Shaping a nanobody against an HNH endonuclease

The binder covers a patch of helix, strand and loop on an HNH endonuclease from Bacteroidota, where greasy side chains lie among charged ones.

Target: MNTKVYYGEKLFDPRWIAKRKHILNRDQFKCVHCKRSEVKLHVHHRQYHIIKRLNVHADPWDYADNLLITLCESCHSKGHRLYEVPIKYI

Starting nanobody: QVQLVESGGGLVQPGGSLRLSCAASGSILNILRMGWYRQAPGEQRESVASMRDDGTIKYADSVKGRFTISRDNAKNTVALQMNSLKPEDTAVYYCHAFVIFPRYGGVYWGQGTQVTVSS

The predicted pose of the binder on its target:
């Protein structure tokens, strides 16, 4: 099963940029799993939300902080290979 | 991509001063953090000073009170004023930036500029 969520142009939205800055700062620019710093970092959604009424994915910035974590490239890639990101209907 | 270009290194006597400058260019959405690392021969590269886009500053203990970092966000530049220089400050100084792109944040380094403090 594919864990793809396509945000398209939303990746350039100032709200998503601000959210990622916030999470990176919370995580002190370190991978939360392996603690590596000064490397390429991703802000990873721990689950995806589908809005029942609209049958669409929630915007990437409309998540509680605890549903986002900072991961290095290696840990990010491992997570996608080993686990499907859960989907929650809201 | 992002390029970082340092300037301002050189030879100086102990107790002297130097000012390093670094400019970032390229396709840049946002530079979250800029700063300086240094590496002396035979040693590991170490953080010297950094500044986030919100103004938060960190210094290595060995340079506190002697070095001052400043940043011009409009020009994407960072500078390091180095006062009361000591022979142990001799190193190659590298400009460093954390840049946010749509899908990830990336780390960029300059080519380095030599600072030599002769005794």
């Amino acid at each position: 099963m594919n864990t793809k969520v396509y945000y398209g142009e939303k990746l350039f939205d100032p709200r998503w940029i601000a959210k990622r800055k916030h999470i990176l700062n919370r995580d002190q620019f370190k991978c939360v799993h392996c603690k590596r710093s000064e490397v390429k970092l991703h802000v990873h959604h721990r689950q995806y939300h589908i809005i029942k009424r609209l049958n669409v994915h929630a915007d990437p910035w409309d998540y509680a902080d605890n549903l986002l974590i900072t991961l290095c490239e290696s840990c990010h890639s491992k997570g996608h290979r080993l686990y499907e990101v859960p989907i929650k209907y809201i | 991509q992002v390029q970082l270009v340092e300037s301002g290194g050189g030879l100086v006597q102990p107790g002297g001063s130097l000012r390093l400058s670094c400019a970032a260019s390229g396709s840049i959405l946002n530079i979250l953090r800029m700063g300086w690392y240094r590496q002396a021969p035979g040693e590991q590269r170490e953080s010297v000073a950094s500044m986030r886009d919100d103004g938060t500053i960190k210094y290595a203990d060995s340079v506190k009170g002697r070095f001052t970092i400043s940043r011009d966000n409009a020009k994407n530049t960072v500078a390091l004023q180095m006062n009361s220089l000591k022979p142990e400050d001799t190193a190659v100084y590298y400009c460093h930036a954390f840049v946010i792109f749509p899908r990830y944040g990336g780390v960029y380094w300059g080519q380095g500029t030599q600072v030599t403090v002769s005794s």

Every structure and binding effect described here is a computational prediction rather than a measurement. Numbering is sequential along each chain, not by an antibody scheme. Each trial mutates the parent, the best binder so far; mutated residues are always the binder's, and the partners they touch are the target's.

Problem: In CDR3, the backbones of Phe101 and Pro102 hydrogen-bond to target Arg20. Pro102 also rests on Leu11 and Phe12, and Tyr104 on Lys40 and His42. Do phenylalanine 101 to tryptophan, proline 102 to aspartate and tyrosine 104 to arginine improve predicted binding?

Solution: No, they make it much worse, leaving no reliable pose. Replacing two packing rings with charges may be responsible.

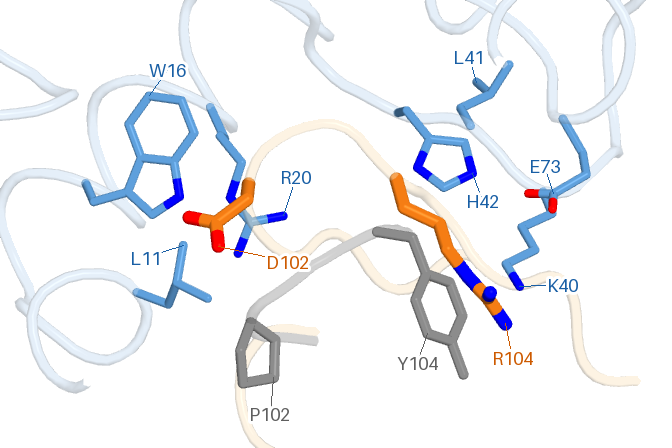
Positions 102 and 104, mutated to aspartate and arginine and overlaid on the parent's pose, near target Leu11, Arg20 and His42, with old side chains gray, new ones orange and target residues blue. Each close-up shows one of several predicted models, with close polar atoms joined by dashes; a bond that most other predictions lack is treated as absent in the text.

Problem: CDR3's Phe98 lies against target Leu24, Phe29 and Leu41, Gly105 pairs backbones with Leu41, and Val107 meets Glu38 and Val39. Would you expect phenylalanine 98 to proline, glycine 105 to alanine and valine 107 to glutamate to help engagement?

Solution: No, they should hinder it severely. The model cannot place the binder confidently, perhaps because hydrophobic packing and backbone geometry are both disturbed.

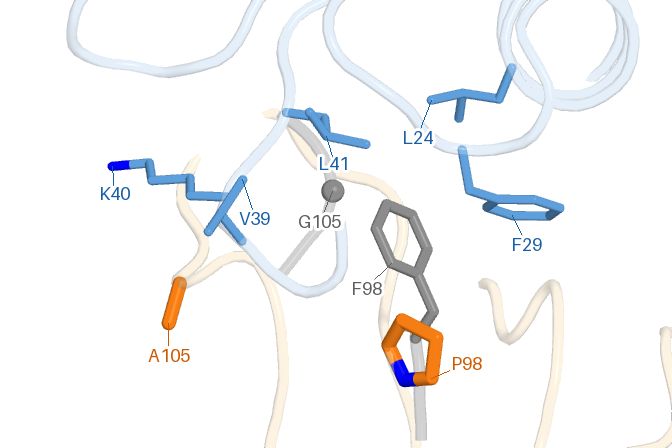
Proline 98 and alanine 105 overlaid on the parent's pose, near target Leu24, Phe29 and Leu41.

Problem: Classify the predicted effect of phenylalanine 98 to tryptophan alone, on that same greasy cluster: enhancing, neutral or detrimental?

Solution: Strongly detrimental. No convincing pose remains, suggesting that the site fits phenylalanine too closely to accept a larger ring.

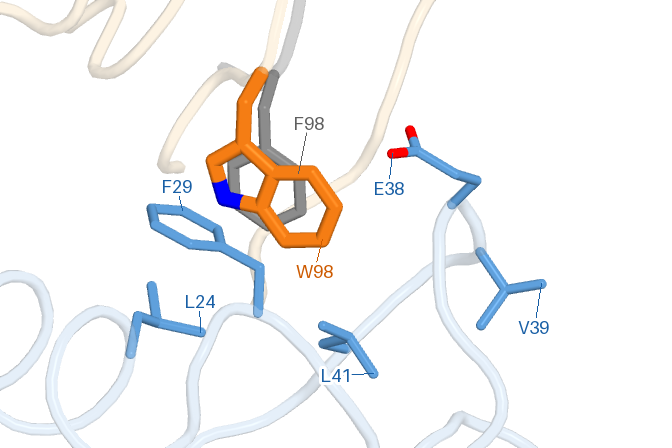
Phenylalanine 98 to tryptophan, beside target Leu24, Phe29 and Leu41.

Problem: CDR3's Arg103 leans on target Leu11 and hydrogen-bonds through its backbone to His42, while Val107 meets Glu38 and Val39. Do arginine 103 to proline and valine 107 to leucine tend to improve or spoil modelled binding?

Solution: They spoil it badly, and the pose becomes uncertain. Proline may distort the loop, or leucine may crowd its neighbours.

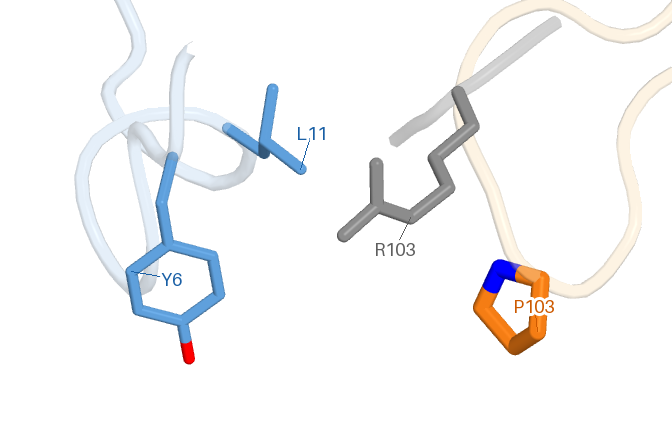
Arginine 103 to proline overlaid on the parent's pose, near target Tyr6 and Leu11.

Problem: CDR1's Arg33 forms a salt bridge with target Glu38 and, like Phe98, contacts Phe29. Predicted gain, loss or no change from arginine 33 to tyrosine with phenylalanine 98 to valine?

Solution: A large loss, with no dependable pose. Removing the charge or shrinking the hydrophobic contact could each explain it.

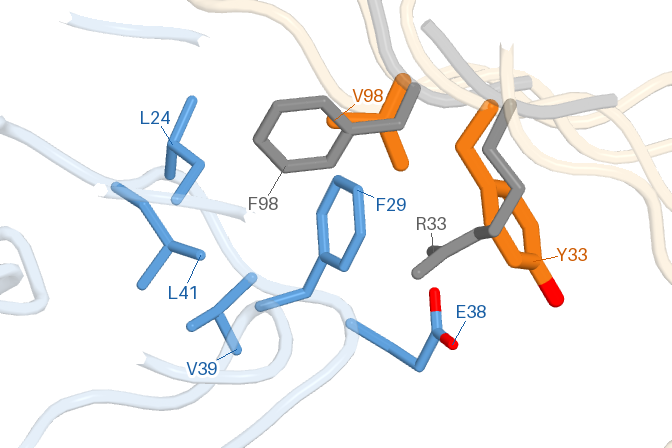
Tyrosine 33 and valine 98 overlaid on the parent's pose, near target Phe29 and Glu38.

Problem: CDR2's Arg52 only grazes target Asn25 and Phe29, and CDR3's Gly106 has no lasting partner. Do arginine 52 to serine and glycine 106 to glutamate improve predicted binding?

Solution: Yes, and this becomes the parent. Ser52 makes no stable contact, while Glu106 brushes Lys40. A more negative binder may suit this lysine- and arginine-rich surface, though neither mutation is tested alone.

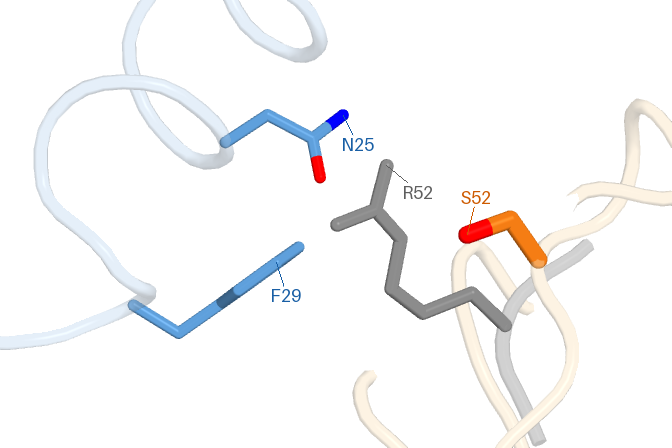
Arginine 52 to serine, near target Asn25 and Phe29.

Problem: Phe101 holds target Arg20 through its backbone. Would you expect phenylalanine 101 to leucine to help engagement?

Solution: Yes, it should help, and it is carried forward. Leu101 keeps the hydrogen bond. Elsewhere, binder Val107 gains packing on Val39 and binder Arg103 loses its bond to His42. These contacts do not clearly explain the gain.

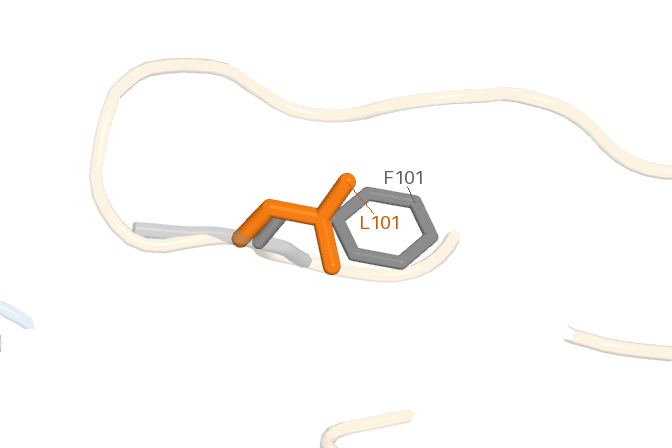
Phenylalanine 101 to leucine, with no target residue close enough to draw.

Problem: In CDR3, His96 skims target Glu38, Ile100 rests on Ile17 and Arg20, and Gly105 pairs with Leu41. Classify the predicted effect of histidine 96 to phenylalanine, isoleucine 100 to leucine and glycine 105 to arginine: enhancing, neutral or detrimental?

Solution: Strongly detrimental, with no trustworthy pose. One possibility is that a long side chain at 105 obstructs the backbone pairing.

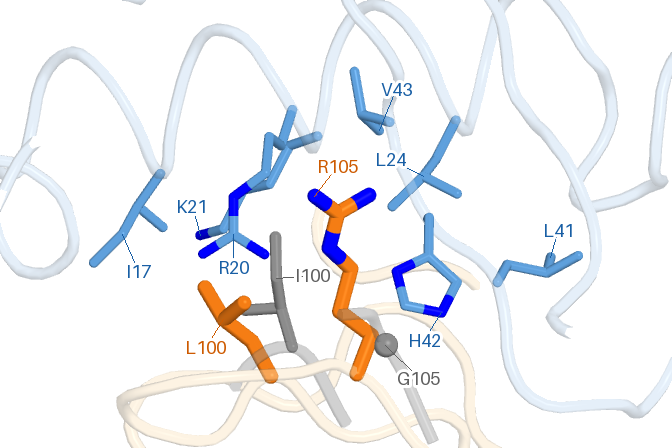
Leucine 100 and arginine 105 overlaid on the parent's pose, near target Ile17, Arg20 and Leu41.

Problem: CDR2's Asp53 forms a salt bridge with target Lys21, and Arg103 leans on Leu11. Do aspartate 53 to glutamate and arginine 103 to glutamate tend to improve or spoil modelled binding?

Solution: They seem to do neither, so the parent stays. Both contacts survive, and the backbone of binder Tyr104 gains a hydrogen bond to Arg20. Packing on Leu11 apparently needs no particular charge.

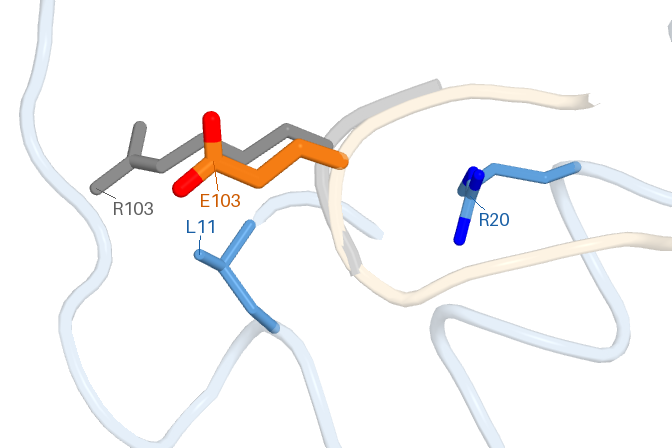
Arginine 103 to glutamate, near target Leu11 and Arg20.

Problem: Ile100 lies against target Ile17 and Arg20. Predicted gain, loss or no change from isoleucine 100 to glutamate?

Solution: A large loss, even though Glu100 forms a salt bridge with Arg20 and binder His96 gains a hydrogen bond to Glu38. Burying a charge in place of a greasy side chain probably costs more than the bridge repays.

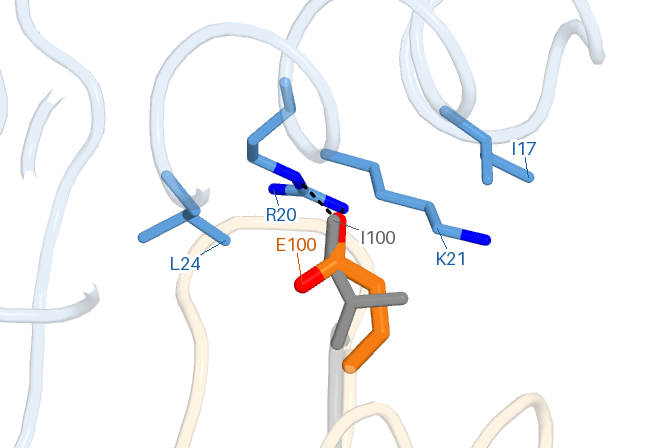
Isoleucine 100 to glutamate, among target Ile17, Arg20, Lys21 and Leu24.

Problem: Asp53 pairs with target Lys21. Does aspartate 53 to glutamate alone improve predicted binding?

Solution: No, it's roughly neutral and is not kept. The bridge persists and binder Tyr104 again bonds to Arg20. The flexible lysine can presumably reach either acid.

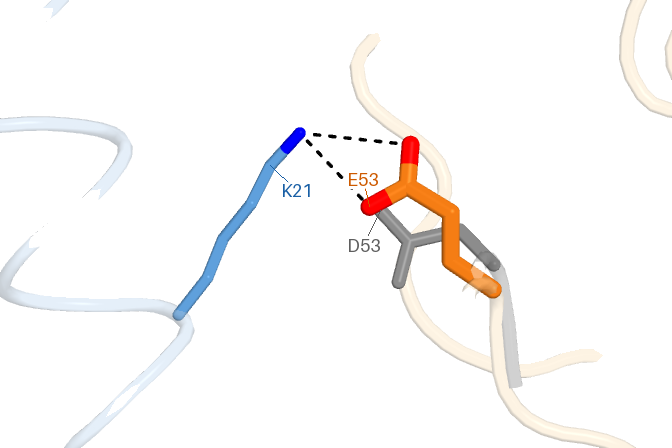
Aspartate 53 to glutamate, beside target Lys21.

Problem: CDR1's Leu32 contacts target Lys21 and Phe29, Phe98 covers the greasy cluster, and Gly105 pairs with Leu41. Would you expect leucine 32 to phenylalanine, phenylalanine 98 to valine and glycine 105 to leucine to help engagement?

Solution: No, they should hinder it greatly, and no clear pose emerges. All three change size at close contacts, so any could be responsible.

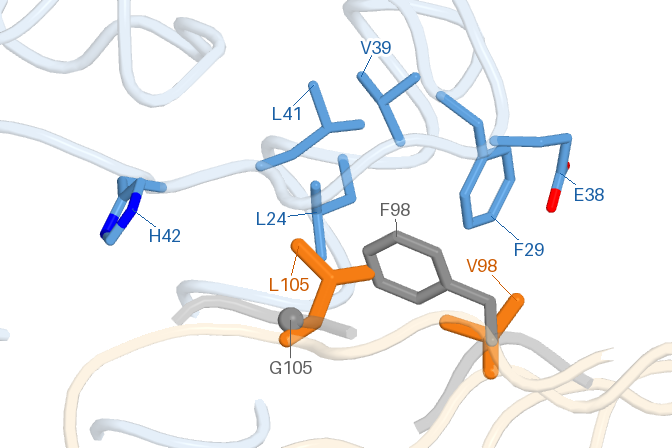
Valine 98 and leucine 105, near target Leu24, Phe29 and Leu41.

Problem: His96 skims target Glu38, Pro102 rests on Phe12 and bonds to Arg20, and Gly105 pairs with Leu41. Classify the predicted effect of histidine 96 to lysine, proline 102 to tyrosine and glycine 105 to tryptophan: enhancing, neutral or detrimental?

Solution: Strongly detrimental, with the binder's placement unresolved. Bulky rings may not fit where proline and glycine shape the loop.

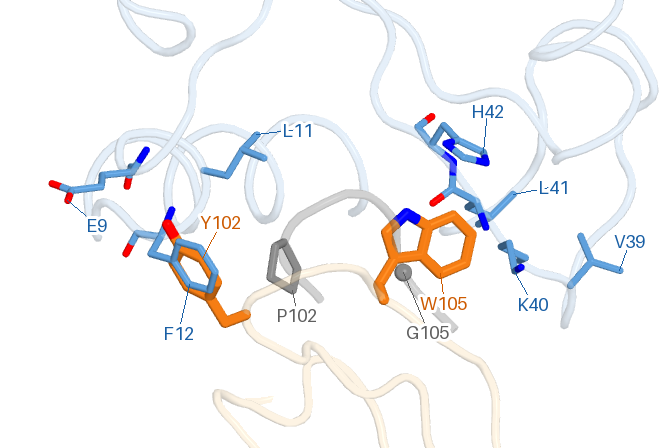
Tyrosine 102 and tryptophan 105 overlaid on the parent's pose, near target Phe12 and Leu41.

Problem: Arg33 lies on target Phe29 and bridges to Glu38. Does arginine 33 to isoleucine tend to improve or spoil modelled binding?

Solution: It spoils it badly, leaving no credible pose. Like tyrosine earlier, isoleucine lacks the positive charge that probably suits Glu38.

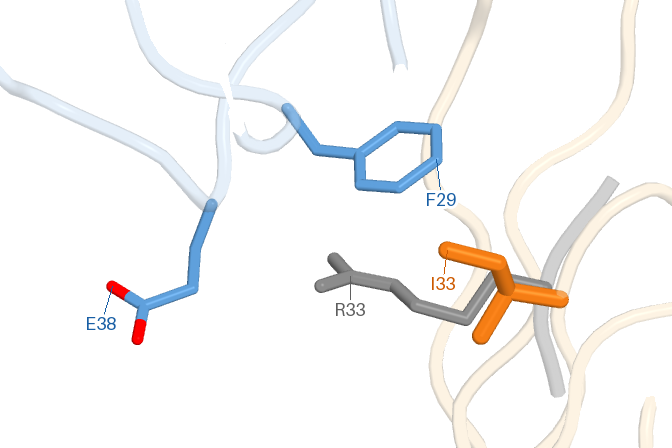
Arginine 33 to isoleucine, near target Phe29 and Glu38.

Problem: Leu32 sits against target Lys21 and Phe29. Predicted gain, loss or no change from leucine 32 to tyrosine?

Solution: A large loss, without a settled pose. The space seems too tight for an aromatic ring, which also fits the earlier trial with phenylalanine here.

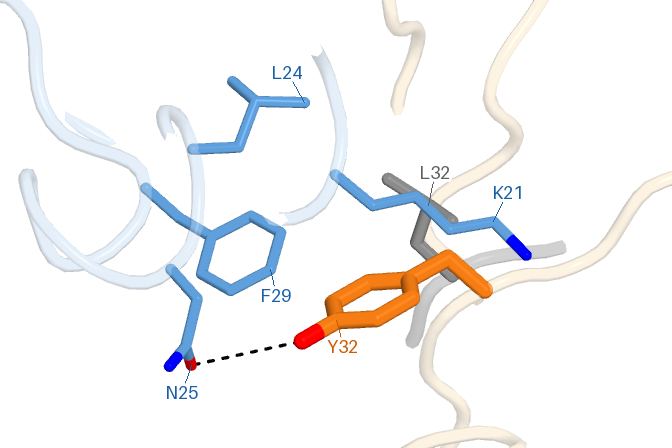
Leucine 32 to tyrosine, among target Lys21, Leu24, Asn25 and Phe29.

Problem: CDR2's Ile57 has no regular partner, Ile100 rests on target Ile17 and Arg20, and Arg103 on Leu11. Do isoleucine 57 to threonine, isoleucine 100 to leucine and arginine 103 to glutamate improve predicted binding?

Solution: Yes, and this becomes the parent. Thr57 stays clear, Leu100 packs against Arg20, and Glu103 lightly meets Lys4, Leu11, Arg20 and His42. Binder His96 gains a hydrogen bond to Glu38. An acid may suit those basic neighbours, but it brought no evident gain earlier, and no single mutation can take the credit.

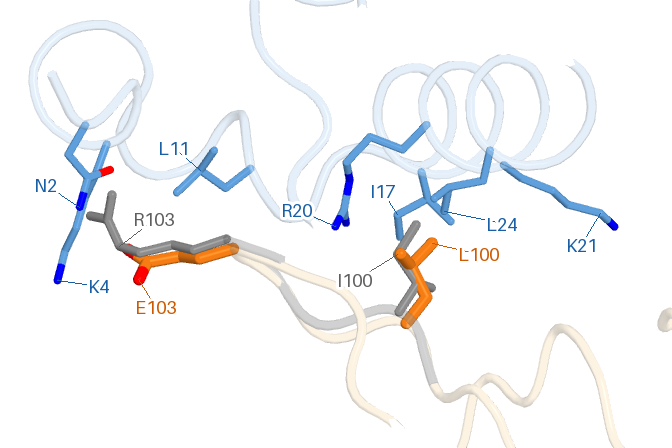
Leucine 100 and glutamate 103, near target Lys4, Leu11, Ile17 and Arg20.

Problem: CDR1's Asn30 just reaches target Ile17. Would you expect asparagine 30 to serine to help engagement?

Solution: No, predicted engagement seems unaffected, so the parent stays. Ser30 has no lasting contact. Binder Leu29 gains packing on Phe12 and Ile17, and Pro102 on Leu11, while binder Tyr37 and His96 lose their hydrogen bonds to Glu38. These shifts may cancel.

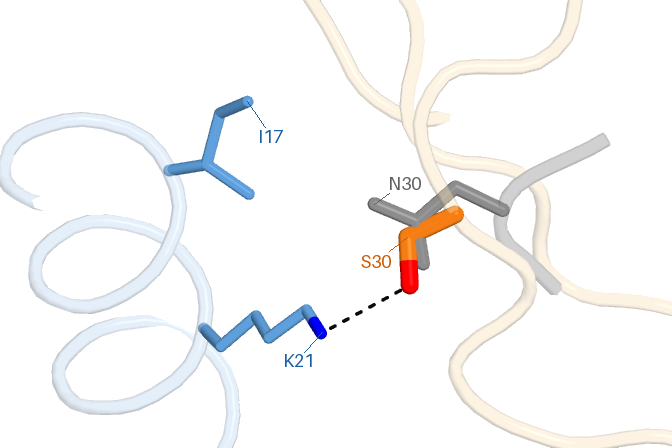
Asparagine 30 to serine, near target Ile17 and Lys21.

The best design carries Ser52, Thr57, Leu100, Leu101, Glu103 and Glu106. It is predicted to bind far better than the start, with moderate confidence in its interface.

Final nanobody: QVQLVESGGGLVQPGGSLRLSCAASGSILNILRMGWYRQAPGEQRESVASMSDDGTTKYADSVKGRFTISRDNAKNTVALQMNSLKPEDTAVYYCHAFVLLPEYGEVYWGQGTQVTVSS

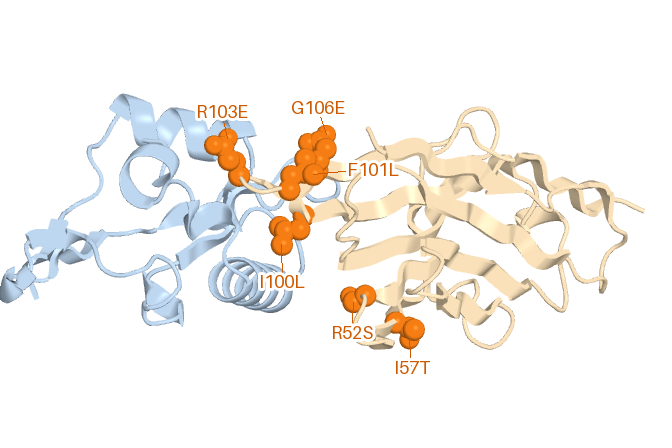
The final complex, target pale blue and binder pale orange, with side chains changed from the start as orange spheres.

The predictions favor a closely fitted hydrophobic centre: binder Phe98 on target Leu24, Phe29 and Leu41, binder Leu32 beside it, and an aliphatic residue at 100 against target Arg20. They favor keeping binder Arg33, although its salt bridge is absent from the final model, and either acid at 53 facing target Lys21.

In CDR3, the favored design has leucine at 101 and retains Pro102, Tyr104, Gly105 and Val107, preserving backbone bonds to target Arg20 and Leu41; those retained residues were changed only in combinations. Glutamates at 103 and 106 appear to suit the target's basic rim. The predictions argue against larger rings at 32 or 98, an acid at 100, an uncharged residue at 33 and, less certainly, any side chain at 105.